User: What surface of the target does this nanobody cover?

Model: The target is an anti-anti-sigma factor from Telmatospirillum, possibly a single domain of it. The nanobody covers one face of a helix and a neighbouring strand. Every structure and outcome here is a prediction from a modelled interface, not a measurement.

User: These are the sequences, numbered sequentially rather than by an antibody scheme.

Target: MDQSDDTCVTLVLDDARTVATADETLLLLREALHQDLPVTIDCTALTASDLSFIQLLLAGQRAFSAAGRDLAVRATEGGPLEAALKAGGFLGSSDICDFITFTA

Starting nanobody: QVQLQESGGGLVQPGGSLRLSCTASESTSDFRSMGWYRQISGKERELVARIRMKGSSIDYSDSVKGRFTITRDNTKNTVYLQMNSLKRGDTAVYYCNALYRYDNSYIFIWGQGTQVTVSS

This is the structural model for those sequences.
């Protein structure tokens, strides 16, 4: 099965994504915005998340939408991102739940 | 796993030149892009130059256009940043960056950074 290695960009964000790593996360989201292909952020290997990461994802979604592009995020059910969203009261918010897919 | 090694930083007078090198520990055939970012003290890290490893697309920040040139040598798994007409405002830590293909995904990898200081 042949495939082009430039048909999409799935960008892995692993390790801890907190205020301590927020500058790197912002750079990665800005670089993803400059790709000329569809982008999915893969958060299934996160070890920690906090409110700063949620705010960066929201800012990223707004930037992609303003550029006429969609941003998709994958995360693990019961993982750090879902826990941070729960703790922050974001679960059930259409602003963030529309672009994040939780998988088992 | 994949590592990037920068070199070529140092002290230079305004108007001078430096050439930075960034060598990957593995073949760059698995890379989508390589490039240079910098962090000016007190500011966020910013793109300086990026080259797509397939095709010929090059991006420069507006602040370095006409003064900096990114090139590559795929036989050495290396990209270069030729920095000419250096200004005091170019003083920063310069980081090599790559978008590396792993399996069906891309990950960013960073070098440790190399200091460039433009001072009289």
């Amino acid at each position: 099965m042949d495939q082009s290695d430039d048909t999409c960009v799935t960008l892995v964000l692993d390790d801890a994504r907190t205020v301590a790593t927020a500058d790197e996360t912002l750079l990665l989201l800005r670089e993803a915005l400059h790709q000329d292909l569809p982008v999915t952020i893969d958060c299934t290997a996160l070890t920690a998340s906090d409110l700063s990461f949620i705010q960066l994802l929201l800012a990223g979604q707004r930037a992609f939408s303003a550029a006429g592009r969609d941003l998709a995020v994958r995360a693990t059910e019961g993982g750090p991102l879902e826990a941070a969203l729960k703790a922050g009261g974001f679960l059930g918010s259409s602003d963030i739940c529309d672009f994040i897919t939780f998988t088992a | 796993q994949v590592q990037l090694q920068e070199s070529g930083g140092g002290l230079v007078q305004p108007g001078g030149s430096l050439r930075l090198s960034c060598t990957a520990s593995e073949s760059t055939s698995d890379f989508r892009s390589m490039g240079w970012y910098r962090q000016i003290s007190g500011k966020e890290r910013e793109l300086v130059a990026r080259i797509r490893m397939k095709g010929s697309s090059i991006d420069y920040s507006d602040s370095v256009k006409g003064r900096f040139t990114i090139t590559r040598d795929n036989t050495k798994n290396t990209v270069y940043l030729q920095m000419n007409s250096l200004k005091r405002g170019d003083t920063a830590v310069y980081y090599c960056n790559a978008l590396y293909r792993y399996d069906n995904s891309y990950i960013f990898i960073w070098g440790q950074g190399t200091q460039v200081t433009v001072s009289s």

The first step changes the binder with R32Q in CDR1 and I107F and F108Y in CDR3. What happens?

Model: R32 hydrogen-bonds to target Q35 and touches L37, I107 rests on V12, and F108 lies against L11, L28 and E31. The modelled interface deteriorates sharply, with no reliable placement. A hydroxyl at 108 may suit those leucines poorly, but any of the changes could be responsible.

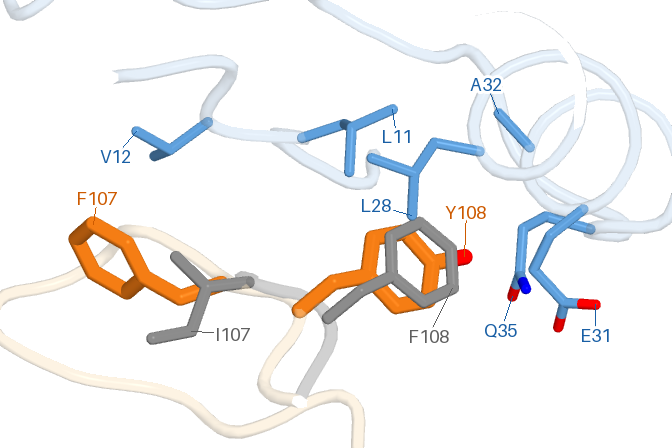
F108Y and I107F near target L11, V12 and L28, with old side chains gray, new ones orange and target residues blue. Each close-up shows one of several predicted models, with close polar atoms joined by dashes; the description keeps to bonds found in a majority of the models.

User: What about L99A, Y106F and F108L, all in CDR3?

Model: L99 touches target Q35, and F108 covers L11, L28 and E31. Y106 contacts V9, hydrogen-bonds to D6 and pairs its backbone with T10 and V12. Together the changes are predicted to strengthen binding, and they become the baseline.

The pose shifts. F106 meets target V9, L11, E31 and A32, L108 meets L27, L28 and E31, and A99 touches E31. Binder N104 now pairs with T10 and binder D59 bonds to H34, though R32 and Y37 lose hydrogen bonds. Smaller, nonpolar side chains may let the loop settle between strand and helix.

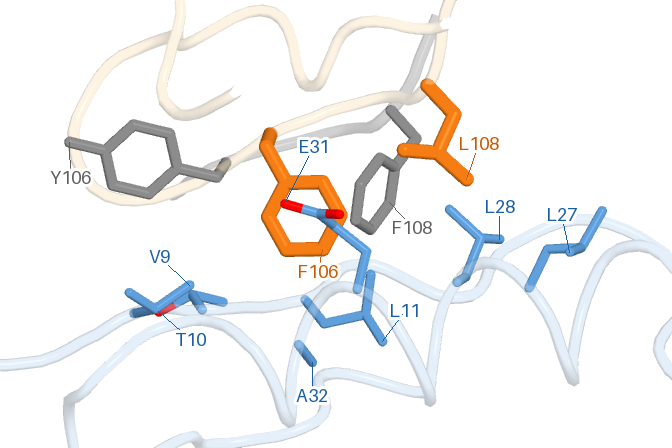
Y106F and F108L beside target V9, L11, L27, L28 and E31.

User: On that baseline, how do F31L, N104G and S105T fare?

Model: F31, in CDR1, makes no lasting contact, while N104 and S105 both hydrogen-bond to target T10. The result is a large predicted loss. G104 keeps the backbone pairing, but T105 only grazes T10 and V12, and L31 stays clear. Binder Y37 and R50 gain hydrogen bonds as R32, S33 and A99 lose helix contacts, so no single cause stands out.

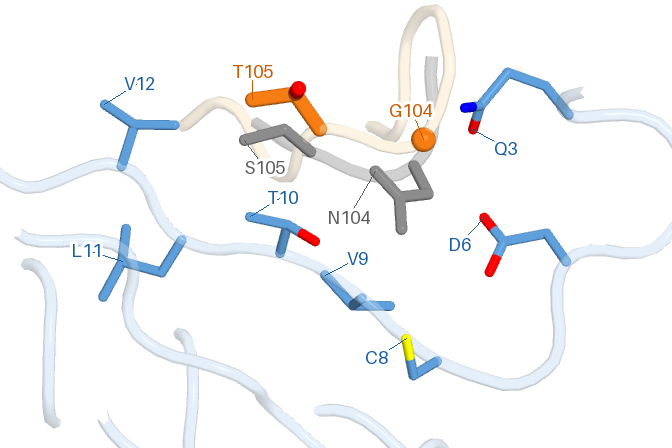
N104G and S105T beside target V9, T10 and V12.

User: And N104G and S105T with K54S?

Model: K54, in CDR2, has no steady partner, and the other two hold target T10. This variant is much less likely to bind, by the model, and its position is uncertain. The repeated pair at the strand is the natural suspect.

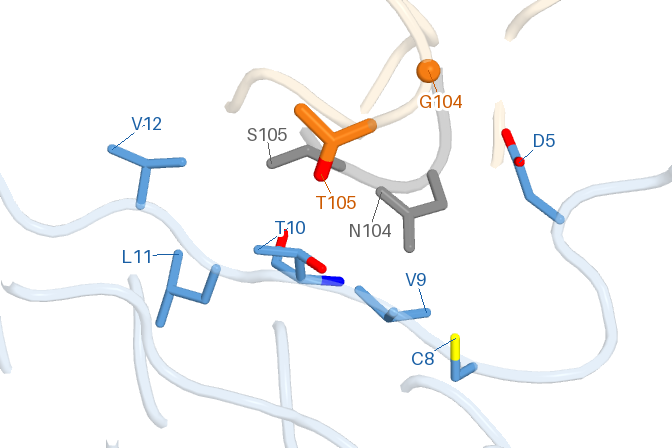
S105T and N104G laid onto the earlier pose, near target V9, T10 and V12.

User: Suppose T28I accompanies N104G and S105T instead.

Model: Binder T28, in CDR1, sits off the interface, so the contacts at stake are again those to T10. The combination is predicted to be very damaging, with no dependable pose. Similar results with different companions suggest that the pair suits this baseline poorly, without separating its members.

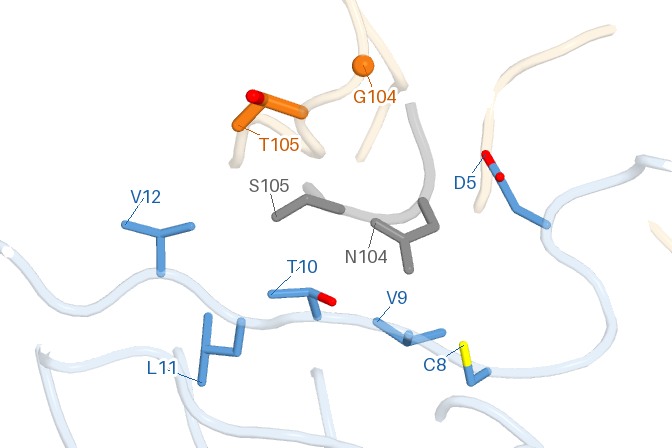
N104G and S105T overlaid on the earlier pose, beside target T10 and V12.

User: What do S33K, D103E and N104L do?

Model: S33 hydrogen-bonds to target E31, N104 bonds to T10, and D103 has no regular contact. Predicted binding weakens greatly, and no clear arrangement emerges. Lysine might seem a match for glutamate, but it may be too long here, and leucine cannot make asparagine's side-chain hydrogen bonds.

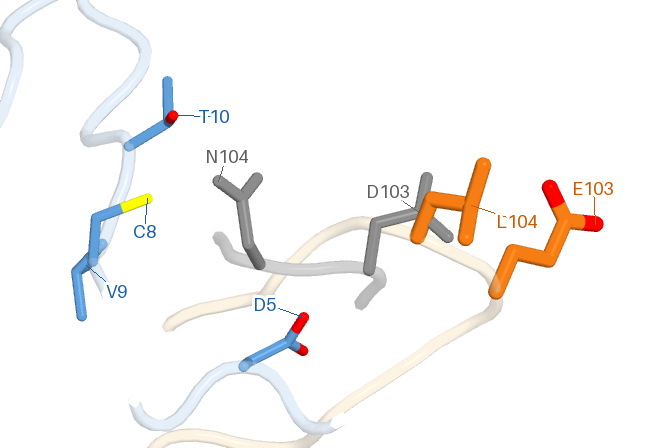
N104L and D103E placed on the earlier pose, near target C8, V9 and T10.

User: How about R52Q, S105Y and F106V?

Model: R52, in CDR2, bonds to the backbone of target H34, and S105 to that of T10. F106 bridges strand and helix. The modelled interface gets far worse, leaving the contacts unresolved. Glutamine may fall short of H34, and valine probably fills less of the ring's space.

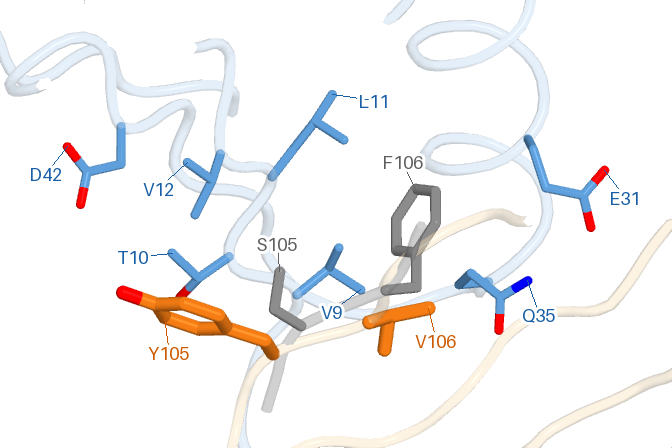
F106V and S105Y near target T10, L11, E31 and Q35.

User: Next come D103E, S105R and F106Y.

Model: D103 has no steady partner, S105 holds target T10, and F106 contacts V9, L11, E31 and A32. A large predicted loss follows, without a trustworthy pose. The starting design accommodates tyrosine at 106, so its effect may depend on context, and a bulky arginine could disturb the strand pairing.

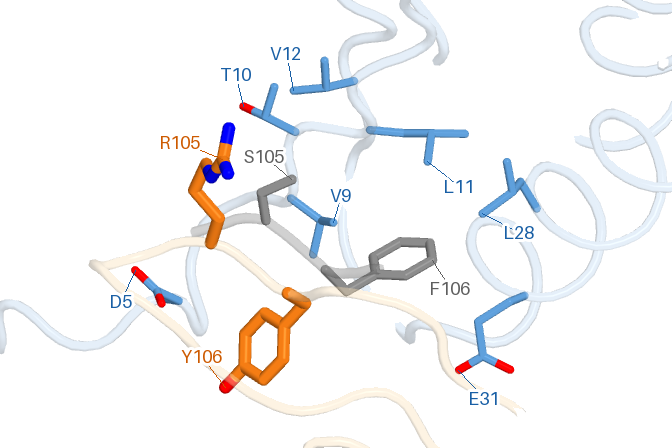
F106Y and S105R set on the earlier pose, near target V9, T10, L11 and E31.

User: What happens with F31L, R101I and N104G?

Model: Neither F31 nor R101, in CDR3, keeps a target contact, while N104 bonds to T10. The modelled interface improves, and this becomes the baseline, carrying the earlier L99A, Y106F and F108L.

I101 now rests against target V9, G104 retains the backbone pairing, and L31 remains away. Binder S33 switches from E31 to Q35 and Y37 regains its bond to E31, while S105 loses its bond to T10. The new hydrophobic contact plausibly helps. F31L and N104G also appear in the third step, so the difference lies in adding I101, keeping S105, or both.

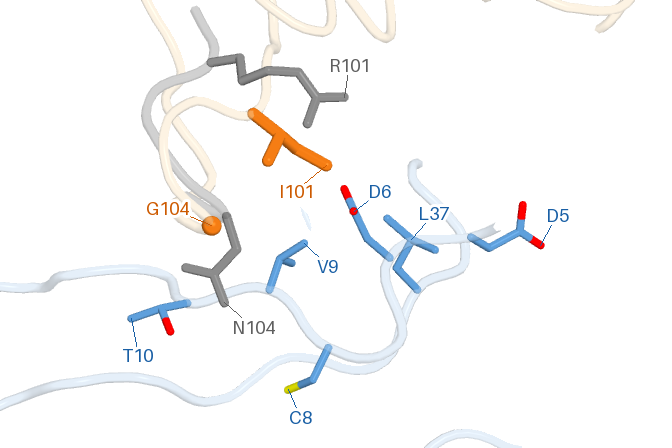
N104G and R101I beside target C8, V9 and T10.

User: From there, what about S33T, S56G and F106L?

Model: S33 bonds to target Q35, and S56, in CDR2, has no stable contact. F106 now pairs its backbone with T10 and lies against E31, A32 and Q35. The step is predicted to weaken binding. T33 merely brushes the helix, and L106 keeps its other partners but loses E31. Either lost contact could contribute.

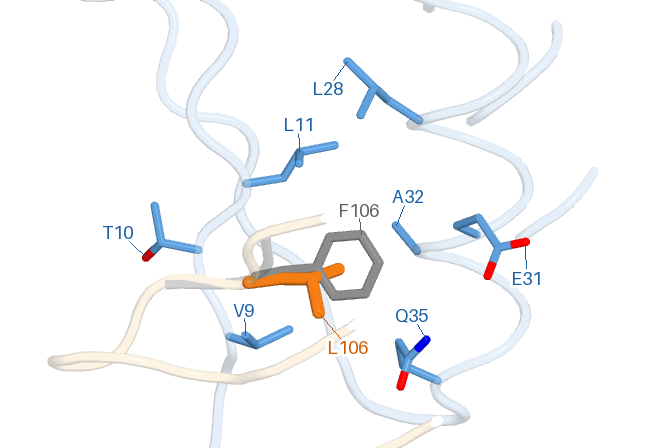
F106L near target T10, E31, A32 and Q35.

User: And R50K, D59N and L108P?

Model: In CDR2, R50 forms a salt bridge with target E31, and both R50 and D59 hydrogen-bond to H34. L108 touches L28 and E31. By the model, binding becomes far less likely, with no settled pose. Lysine keeps the charge but lacks arginine's broad hydrogen-bonding group, and proline may distort the loop.

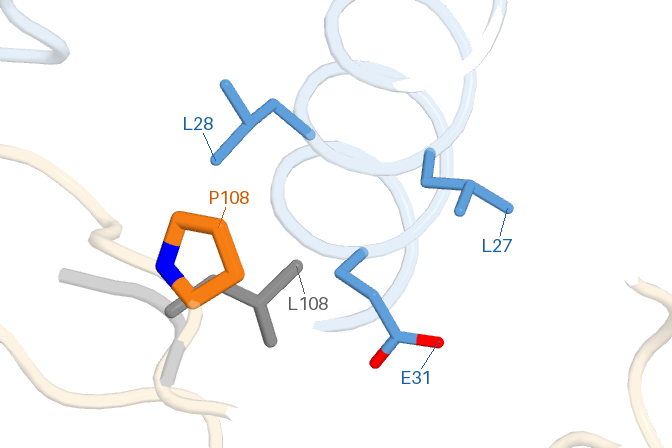
L108P laid onto the earlier pose, beside target L27, L28 and E31.

User: What do R52S, G104Y and F106Y bring?

Model: R52 leans on target H34 and bonds to its backbone. G104 and F106 pair with T10, and F106 also meets the helix. The modelled interface deteriorates severely, and the binder cannot be placed with confidence. Serine is probably too short to reach H34, while tyrosine at 104 may crowd the strand.

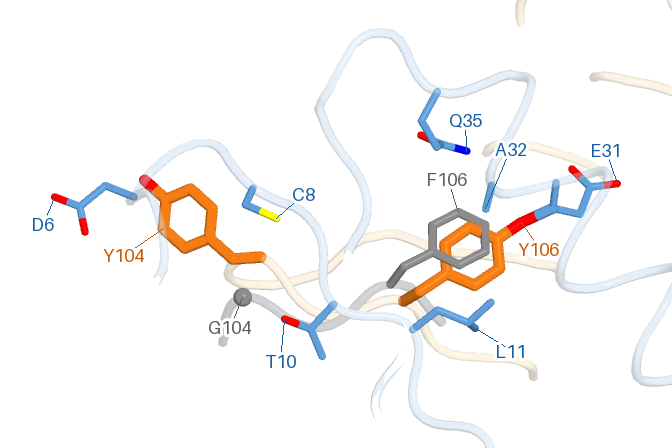
F106Y and G104Y near target C8, T10, E31 and Q35.

User: How do T28I, D30S and S105T compare?

Model: Binder T28 and D30 have no steady contacts, and S105 now only grazes target T10. These changes are predicted to be tolerated, with about the same result, so the baseline stays. I28 and S30 remain off the interface, and T105 skims T10 and V12. Threonine can evidently sit beside G104 here, perhaps because I101 supports the loop.

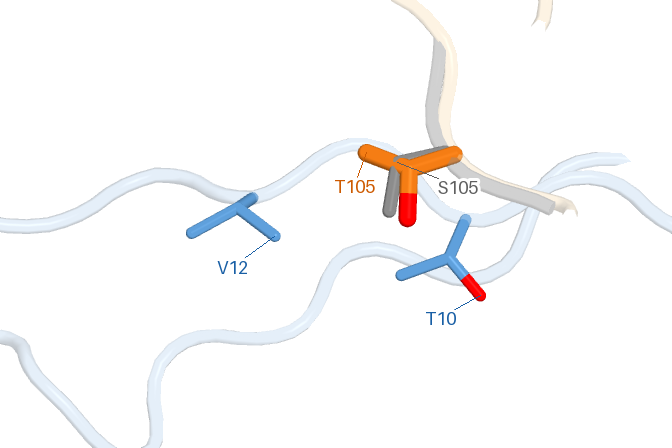
S105T beside target T10 and V12.

User: What about S56G, Y100T and F106L?

Model: S56 and Y100 make no lasting target contact, while F106 meets T10, E31, A32 and Q35. The predicted loss is large. L106 keeps all those partners, although binder S33 loses its bond to Q35. The contacts hardly explain so big a drop. Y100 might help shape CDR3 from within.

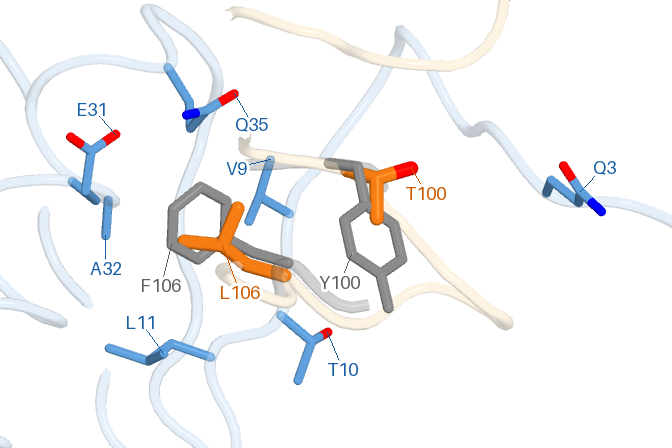
F106L and Y100T near target V9, T10, E31 and Q35.

User: And S33D, D59N and F106H?

Model: S33 bonds to target Q35, D59 bonds to H34, and F106 lies against the helix around A32. These are predicted to be strongly damaging, and the pose is undetermined. Aspartate at 33 may repel target E31, and histidine brings polarity to a partly nonpolar spot.

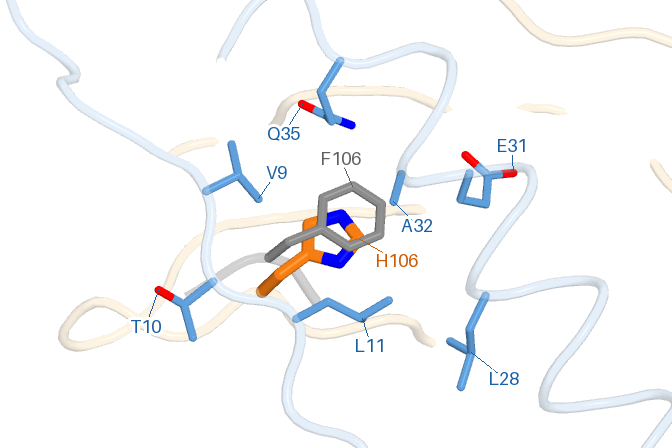
F106H near target L11, E31, A32 and Q35.

User: What follows from R32K, S33Y and S105N?

Model: R32 and S33 both engage target Q35, and S105 lightly touches T10. Binding is predicted to weaken drastically, with no credible placement. Tyrosine may be too bulky for the serine's place against the helix, though that change is not isolated.

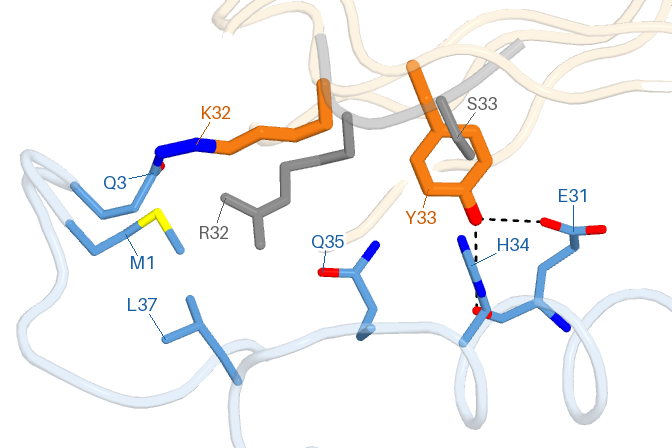
S33Y and R32K near target E31, H34, Q35 and L37.

User: How do N97H, G104Q and F106Y fare?

Model: N97, at the base of CDR3, grazes target E31. G104 and F106 pair with T10, and F106 also covers E31, A32 and Q35. The modelled interface deteriorates greatly. Yet H97 bonds to E31, Q104 keeps the pairing, and Y106 adds hydrogen bonds to Q35 and the E31 backbone. The contacts do not explain the loss, though burying polar groups may cost more than their bonds repay.

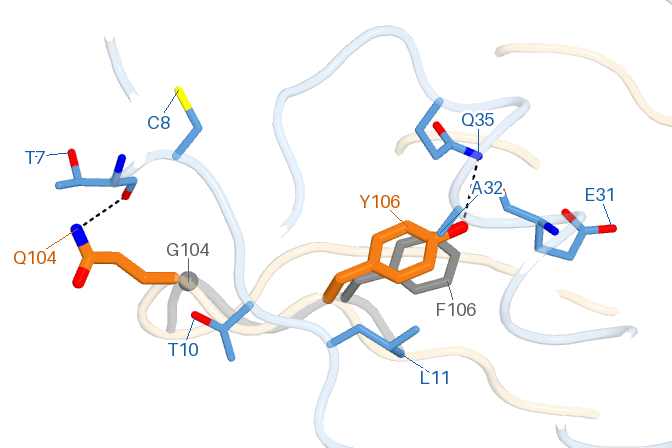
F106Y and G104Q near target T10, L11, E31 and Q35.

User: Which design comes out best?

Model: The baseline from the ninth step, carrying F31L, L99A, R101I, N104G, Y106F and F108L. It shows a large predicted gain over the start, with moderate confidence in its interface.

Its sequence: QVQLQESGGGLVQPGGSLRLSCTASESTSDLRSMGWYRQISGKERELVARIRMKGSSIDYSDSVKGRFTITRDNTKNTVYLQMNSLKRGDTAVYYCNAAYIYDGSFILIWGQGTQVTVSS

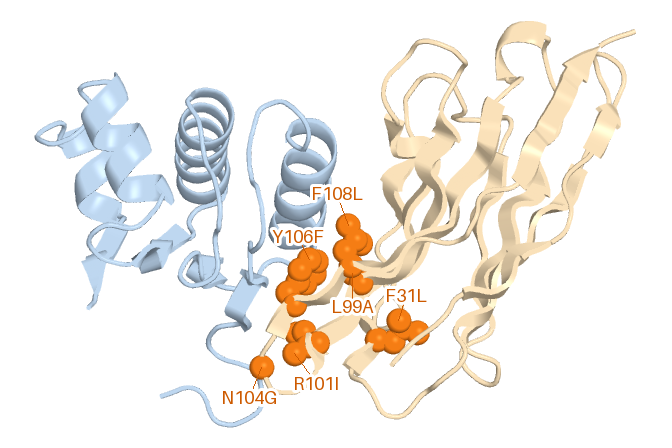
The whole final complex, with the target pale blue, the binder pale orange and side chains that differ from the start as orange spheres.

User: So what does this target want from a binder?

Model: Along the strand, the predictions favor backbone pairing with target T10 through binder G104 and F106, with hydrophobic I101 against V9. On the helix, they favor the nonpolar ring of F106 over A32, leucine at 108 against target L28, and framework Y37, R45 and W110 around L27.

The helix's polar side calls for specific partners: positively charged R50 and the Y37 hydroxyl for target E31, binder R50, R52 and D59 for H34, and R32 with a small S33 for Q35.

The predictions argue against bulk or charge at binder position 33, shortening the CDR2 arginines, proline at 108, or replacing F106 or Y100. Since the changes come in groups, these warnings are inferences, and extra hydrogen bonds alone do not ensure a predicted gain.